Side-chain swaps in a minibinder against dihydrofolate reductase

The target was a bacterial dihydrofolate reductase: MIVSAIVAMSQNNVIGHHNQLPWHFPADLKHFKAITTSHAILMGRKTYESIGRPLPNRLNIILTRDQVFRVPGCVVVASLEKALQCAANRQYHQVFIIGGAQVFSQCLPCVQKLYLTVIHRDFEGDVYFPSLNQAEWEEVSREDCVADEANTSNYSFIELRRRINVS

The starting binder had this sequence: GPNFTRGEKIFLYDVAEDIKEVSEESVEHAVKLLRKKLKNFKKLNKYDKKMAKFFVKLFKKHGIDLEIQ

The two are predicted to dock like this:
């Protein structure tokens, strides 16, 4: 089972402001769909409620401690370990953590791959992606993209892999 | 508030791109969501006004016409 996270952020690590994204980036929506389709996705209850329905063509898993919370079309679990077990039992090989900030922070120690969209601009925000220790992460690929009419700042798609500790 | 959440943008994009493959209920929900944003178009921030116009074009490509208020 591969545990991954996928997130879009500003260069100053903002992932939200007043429960909204302060940017317009259709290219990120396309990237998110391309990366996560046919895999399992793991999200907090608040993130699910902002989506409003299960995302198509993915195993939708909601992480919550509410034992009676149920959503048709989703698997509801109380722990990351249970989420991974449910995905494996359904023959999924990769789980993507998609948010929110608490779920990212809770799950980041178990994440092996990061799929980042970095917008090359500072934004004011009240929600941030956790700081990464660069010694723990290796950049595997990078695609630098230039702003256009639809995507209003320069941006990058970056893949990071957790380094194997070698002495 | 009247602006899009990240989840709403993701959902609308996924439904529009797979409109022939997703359930009719998903399409109906996406259209309702987008209409609600369009009714409040003037209250959207500048980025979400662009986002709303992007989705209007995307759904129109699939034969669903939506009006900005």
């Amino acid at each position: 089972m591969i545990v991954s996270a996928i997130v879009a952020m500003s260069q100053n690590n903002v992932i939200g402001h007043h429960n909204q994204l302060p940017w317009h980036f259709p290219a990120d929506l396309k990237h998110f769909k391309a990366i996560t389709t046919s895999h399992a996705i793991l999200m907090g209850r608040k993130t699910y409620e902002s989506i409003g329905r299960p995302l198509p063509n993915r195993l939708n898993i909601i992480l919550t401690r509410d034992q009676v919370f149920r959503v048709p079309g989703c698997v509801v679990v109380a722990s990351l370990e249970k989420a991974l077990q449910c995905a494996a039992n359904r023959q999924y090989h990769q789980v993507f953590i998609i948010g929110g900030a608490q779920v990212f922070s809770q799950c980041l120690p178990c994440v092996q791959k990061l799929y980042l969209t970095v917008i090359h601009r500072d934004f004011e925000g009240d929600v941030y992606f956790p700081s990464l220790n660069q010694a723990e992460w290796e950049e595997v690929s990078r695609e630098d993209c230039v702003a256009d009419e639809a995507n209003t700042s320069n941006y990058s798609f970056i893949e990071l892999r957790r380094r194997i500790n070698v002495s | 508030g009247p602006n899009f959440t990240r989840g709403e943008k993701i959902f609308l994009y996924d439904v529009a791109e797979d409109i022939k493959e997703v359930s009719e209920e998903s399409v109906e929900h996406a259209v309702k969501l987008l209409r609600k944003k369009l009714k409040n178009f003037k209250k959207l921030n500048k980025y979400d006004k662009k986002m709303a116009k992007f989705f209007v074009k995307l759904f129109k490509k699939h034969g669903i016409d939506l009006e900005i208020q």

All structures and binding outcomes described here were computed, and none was measured.

The first variant carried Glu17Pro in the binder's first helix, where the glutamate had packed against target Lys33. It was predicted to bind far less strongly than its parent, the best design so far. No reliable bound pose emerged. Proline lacks a backbone amide hydrogen and probably disrupted the helix.

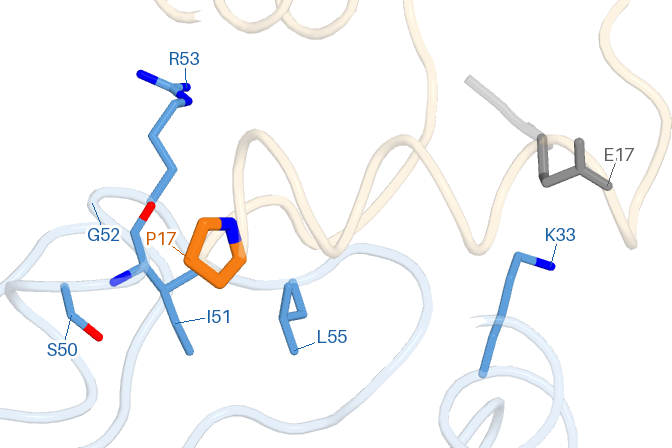
Glu17Pro is overlaid on the parent's pose with target Lys33 and Ser50 to Arg53, with the old side chain gray, the new one orange and target residues blue. Throughout, dashed lines are the polar contacts of just the one model drawn; the text goes by what most predictions agree on, which may be fewer bonds.

Glu17Leu replaced the same glutamate beside target Lys33. The modelled interaction lost much of its strength. Leucine still packed on Lys33, which gained a salt bridge to binder Asp14, but binder Lys46 came close to the like-charged target Arg121. Since leucine suits helices, the loss may have reflected that repulsion or the removal of a negative charge near Lys33.

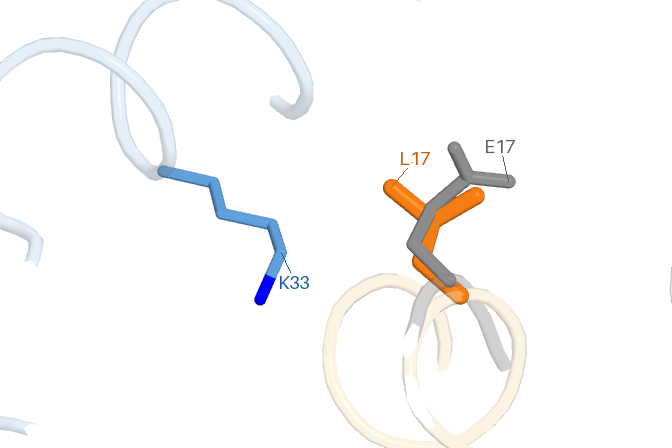
Glu17Leu is shown with target Lys33.

Asp14Glu lengthened a first-helix residue that packed on target Lys33 and Pro56 and formed a salt bridge with Arg58. When it was introduced, predicted binding held steady, and the parent was kept. Glutamate preserved the bridge and the Lys33 contact while trading Pro56 for Leu55, so either acid apparently served here. Binder Lys46 again approached target Arg121, which weakened repulsion as an explanation for the leucine result.

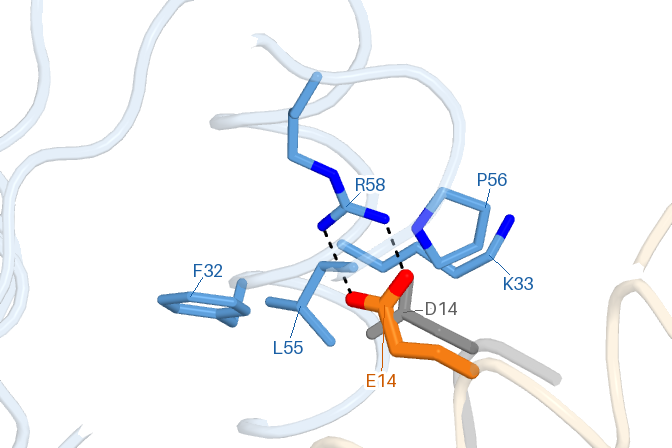
Asp14Glu is shown with target Lys33, Leu55, Pro56 and Arg58.

Met51Gln, in the third helix, replaced a residue that packed on target His24 and Leu29 and made a backbone hydrogen bond to His24. The binder was expected to bind as before, and methionine stayed. Glutamine retained only the His24 packing, suggesting that the other contacts were dispensable.

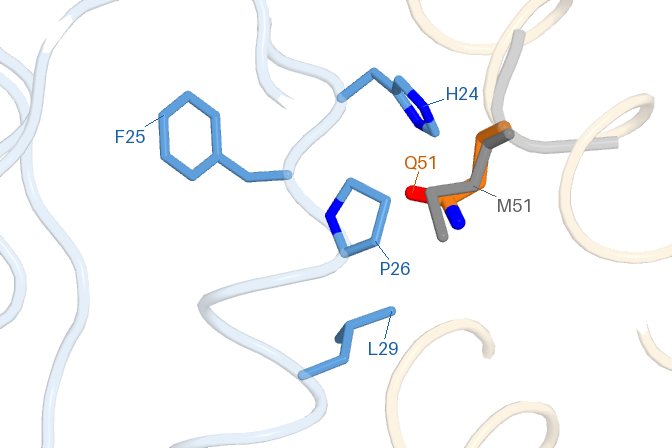
Met51Gln is shown with target His24 and Leu29.

Ser26Asp changed a second-helix serine that only grazed target Arg53. This variant was predicted to bind more strongly than the parent. Aspartate formed a salt bridge with that loop arginine, probably turning a marginal contact into a useful polar one. The variant became the new parent.

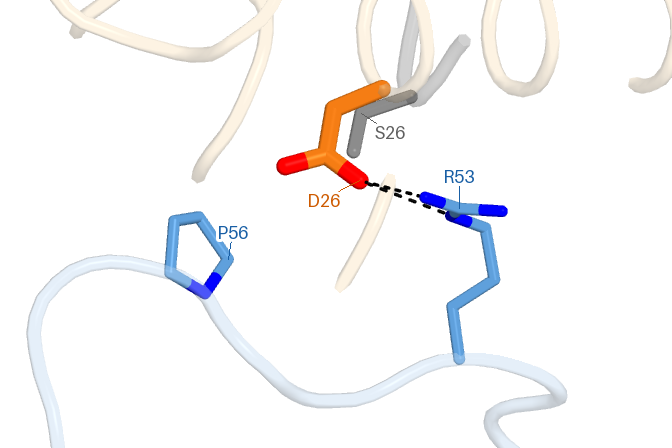
Ser26Asp is shown with target Arg53 and Pro56.

Phe54Ala removed a third-helix ring that rested on target Pro26. The computed interaction lost strength against the parent. Alanine made no lasting contact, and binder Glu8, Asp18 and Lys50 lost their links to target Ser50, Asn57 and His24, respectively. Aromatic rings stack well on proline, and a methyl group was probably too short to substitute.

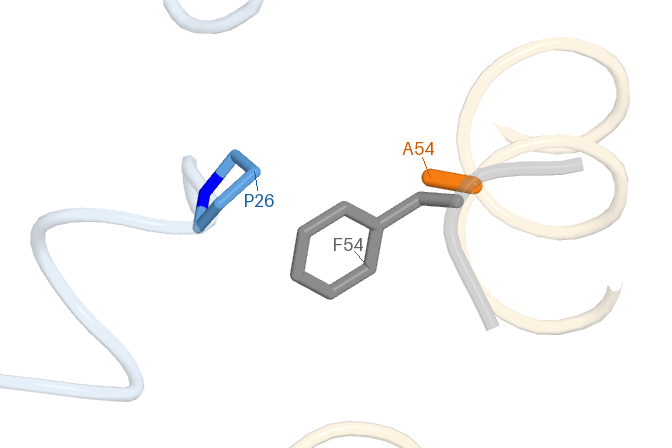
Phe54Ala is shown with target Pro26.

Met51Phe put a ring in place of the methionine lying against target His24 and Leu29. With this swap, modelled binding was essentially unchanged, and the parent stood. Phenylalanine also reached target Phe25 and Pro26, and binder Arg6 gained a salt bridge to target Asp28, though binder Glu8 lost its backbone hydrogen bond to target Ser50. As with glutamine, the extent of packing here seemed to matter little.

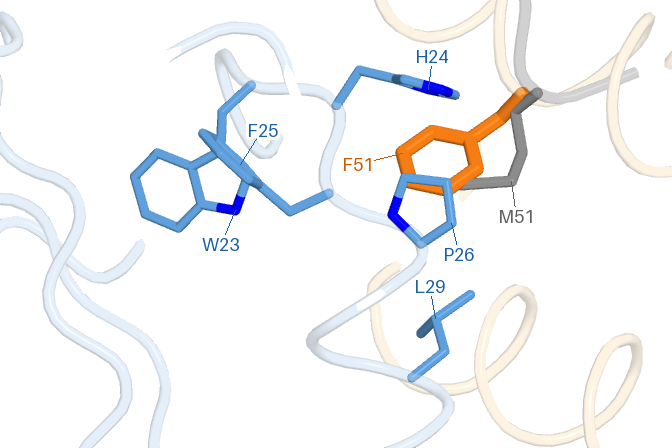
Met51Phe is shown with target His24, Phe25, Pro26 and Leu29.

Gly7Asp added a side chain where the first helix brushed target Ser50 and Ile51. The binder was predicted to engage the target about as readily as before, and glycine was retained. Aspartate packed on Ile51, and binder His29 gained contacts with target Ile51 and Gly52. Binder Thr5 and Glu8, however, lost their hydrogen bonds to the Ser50 backbone, with Thr5 bonding to its side chain instead. Gains and losses may have cancelled.

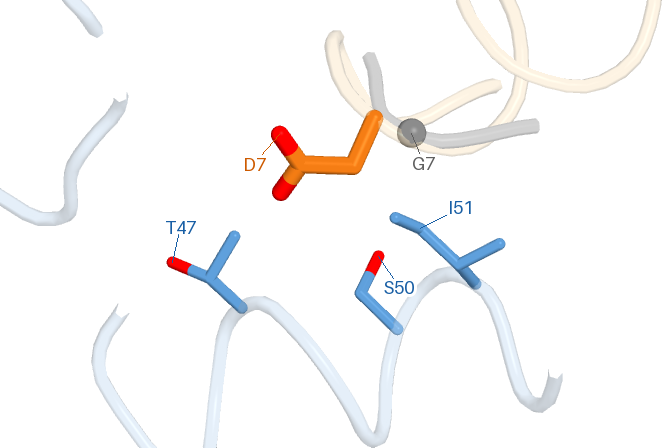
Gly7Asp is shown with target Thr47, Ser50 and Ile51.

Tyr47Gln replaced a third-helix tyrosine that, in this parent, packed on target His24. The variant was computed to bind about as strongly as the parent and was not adopted. Glutamine packed on target Trp23 and hydrogen-bonded to the backbone of Pro22 and Trp23, plausibly compensating for the missing ring.

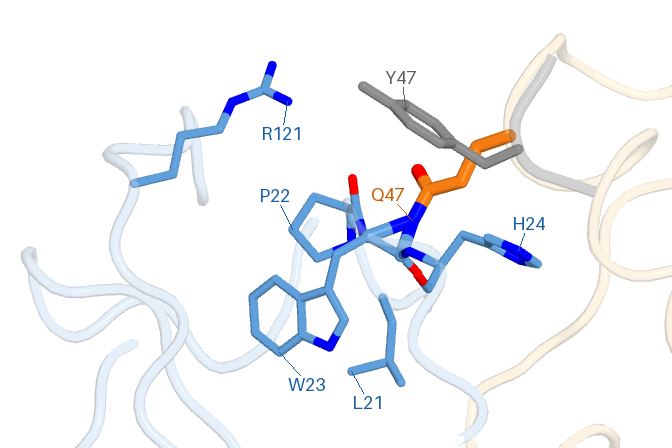
Tyr47Gln is shown with target Pro22, Trp23 and His24.

Asp26Asn removed the charge from the binder's salt bridge to target Arg53. The predicted interaction kept its strength, and aspartate remained in the parent. Asparagine hydrogen-bonded to Arg53, while binder Asp14 and Asp18 lost contact with target Pro56 and Asn57, respectively. The earlier gain over serine therefore seemed to depend more on a polar group reaching the arginine than on a full charge.

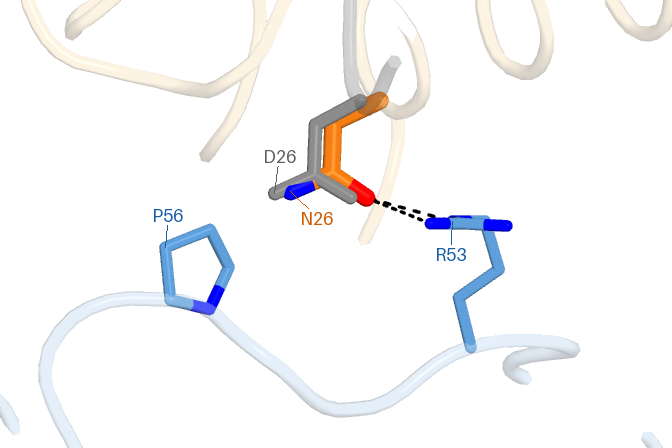
Asp26Asn is shown with target Arg53 and Pro56.

Tyr13Gln replaced a first-helix ring lying across Leu29, Lys30 and Lys33 of a target helix. On its introduction, predicted binding declined sharply. Glutamine touched only Leu29, and the binder's contacts with target Pro56 and Asn57 disappeared, although binder Glu17 gained a salt bridge to Lys33. The broad ring had probably covered the leucine and the nonpolar stems of the lysines in a way that glutamine could not.

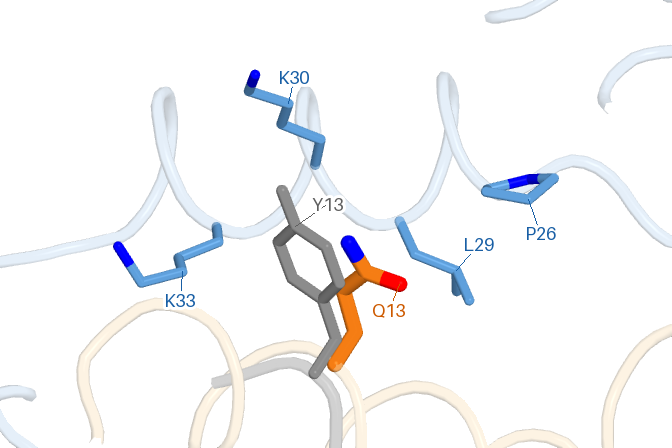
Tyr13Gln is shown with target Leu29, Lys30 and Lys33.

Ile10Ser shrank a first-helix residue that packed on target Phe32 and Leu55. The binder was expected to bind much as before, and the parent was retained. Serine touched only Phe32, and binder Glu8 lost its backbone bond to target Ser50. The contacts did not explain why so hydrophobic a site tolerated serine.

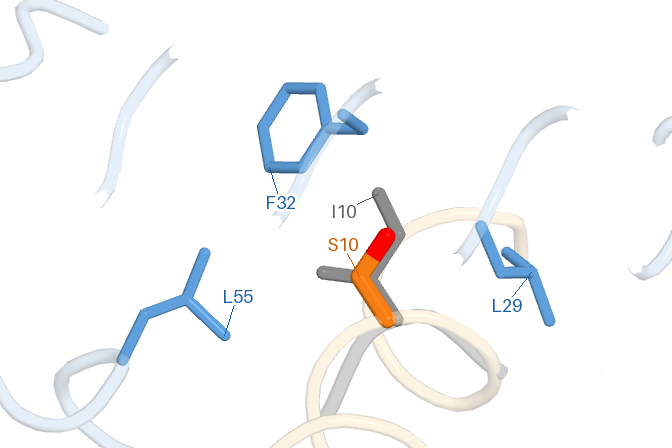
Ile10Ser is shown with target Phe32 and Leu55.

Phe54Glu put an acid in place of the binder's ring on target Pro26. The variant was predicted to bind less strongly than the parent. Glutamate found no stable partner, while binder Asn3 stopped packing on target Gln20 and binder Asp18 lost its bond to target Asn57. Together with the alanine result, this suggested that Pro26 needed a large nonpolar surface against it.

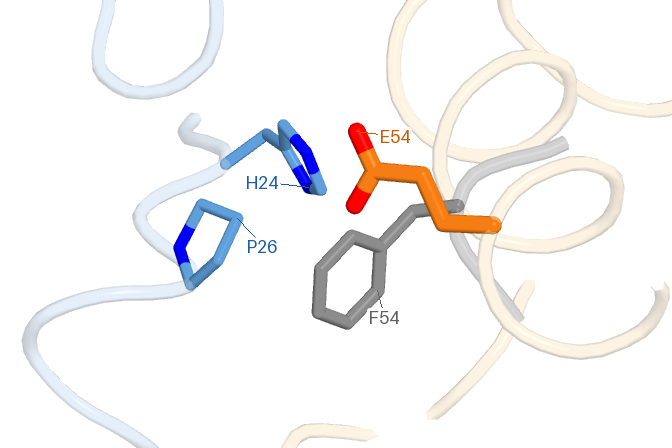
Phe54Glu is shown with target His24 and Pro26.

Phe11Met changed a first-helix residue that packed against target Ile51, Arg53 and Leu55. The modelled interaction stayed about as strong, and phenylalanine was kept. Methionine contacted only Ile51, but binder Thr5 and the backbone of binder Gly7 made new hydrogen bonds to target Ser50, with Thr5 giving up its packing there. These bonds may have offset the lost surface.

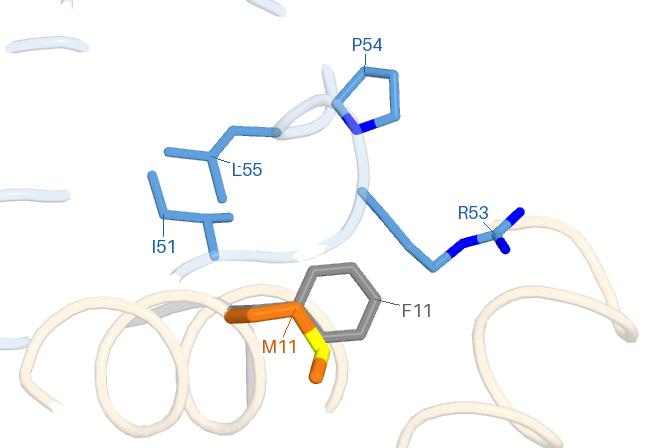
Phe11Met is shown with target Ile51, Arg53 and Leu55.

Glu8Gln neutralized a first-helix residue whose backbone hydrogen-bonded to the backbone of target Ser50. When it was introduced, predicted binding improved. Glutamine packed on Ser50 and bonded to its backbone through the side chain, probably because an amide can donate a hydrogen bond to a carbonyl and a carboxylate cannot. Binder Thr5 shifted its bond to the Ser50 side chain, binder His29 engaged target Ile51 and Gly52, and the Asp14 and Asp18 contacts with target Pro56 and Asn57 lapsed. This variant, which also carried Asp26, became the parent.

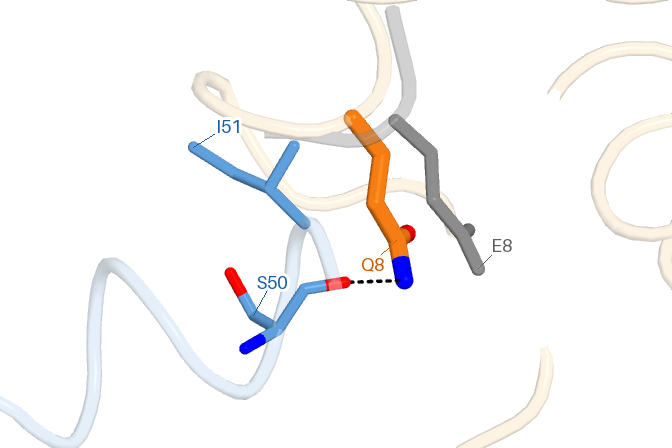
Glu8Gln is shown with target Ser50 and Ile51.

Asp14Glu was then made in this parent, where the aspartate packed on target Lys33 and formed a salt bridge with Arg58. The binder was now predicted to bind less readily. Glutamate kept both contacts, but binder Gln8 lost its side-chain bond and packing at target Ser50, and both Gln8 and Thr5 reverted to their earlier bonds with its backbone. The longer acid may have nudged the helix, undoing an arrangement that had been absent when the same swap proved neutral.

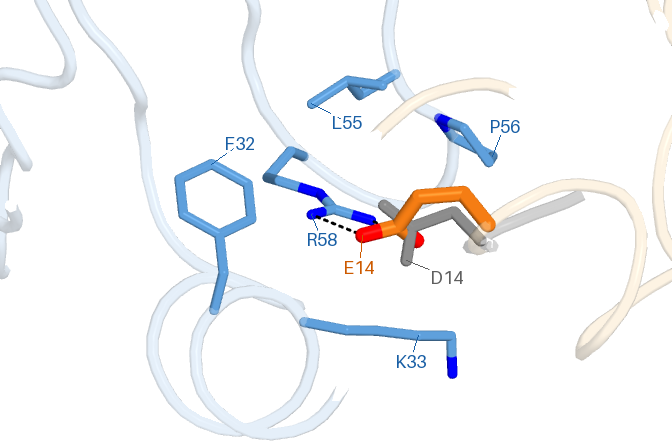
Asp14Glu is shown with target Lys33, Leu55 and Arg58.

Tyr47Gln was also retested, with the binder's tyrosine now packed along target Pro22, Trp23 and His24. The variant was computed to bind less strongly than the parent. Glutamine touched only His24, without the backbone bonds it had made previously, and binder Asn45 lost a hydrogen bond to target Gln20. This time there was apparently more packing to lose and nothing to replace it.

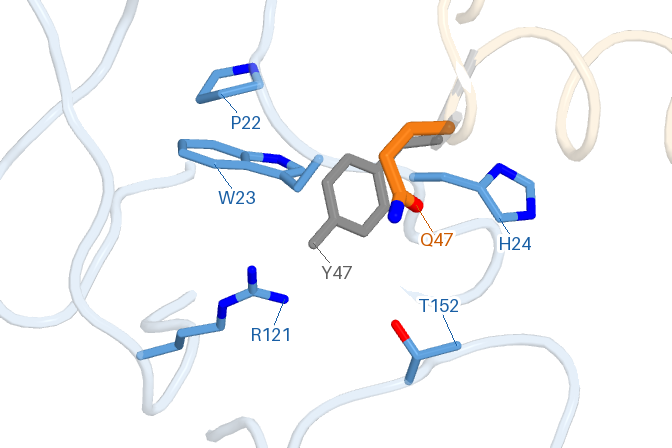
Tyr47Gln is shown with target Pro22, Trp23 and His24.

The best design overall carried Glu8Gln + Ser26Asp and was predicted, with a confidently modelled interface, to bind better than the starting binder: GPNFTRGQKIFLYDVAEDIKEVSEEDVEHAVKLLRKKLKNFKKLNKYDKKMAKFFVKLFKKHGIDLEIQ

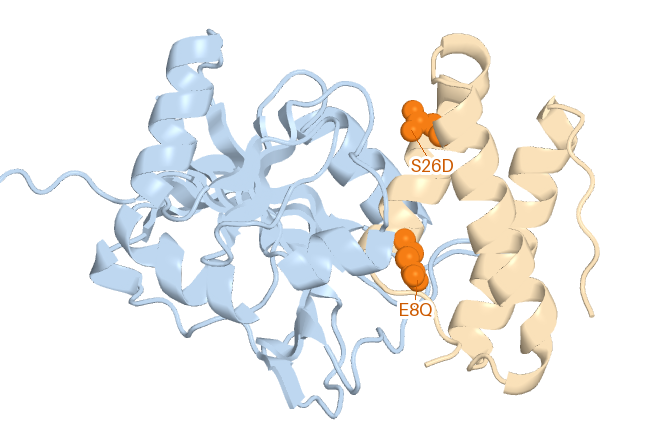
The final complex is shown with the target pale blue, the binder pale orange and the Glu8Gln and Ser26Asp side chains as orange spheres.

The predictions favored a binder with aromatic rings at position 13, across target Leu29, Lys30 and Lys33, and at position 54, on target Pro26. They favored glutamate at 17 beside target Lys33, glutamine at 8 against the target Ser50 backbone, and aspartate or asparagine at 26 to reach target Arg53. With Gln8 present, they also preferred the shorter acid at 14, paired with target Arg58, and tyrosine at 47, along the target's Pro22 to His24 loop.

Binder positions 7, 10, 11 and 51 tolerated the single swaps tried, although none brought a predicted gain. The changes to avoid were proline or leucine at 17 and small or polar replacements for the rings at 13 and 54. Additional contacts did not always improve predicted binding, and a swap that was harmless in one parent could be costly in another.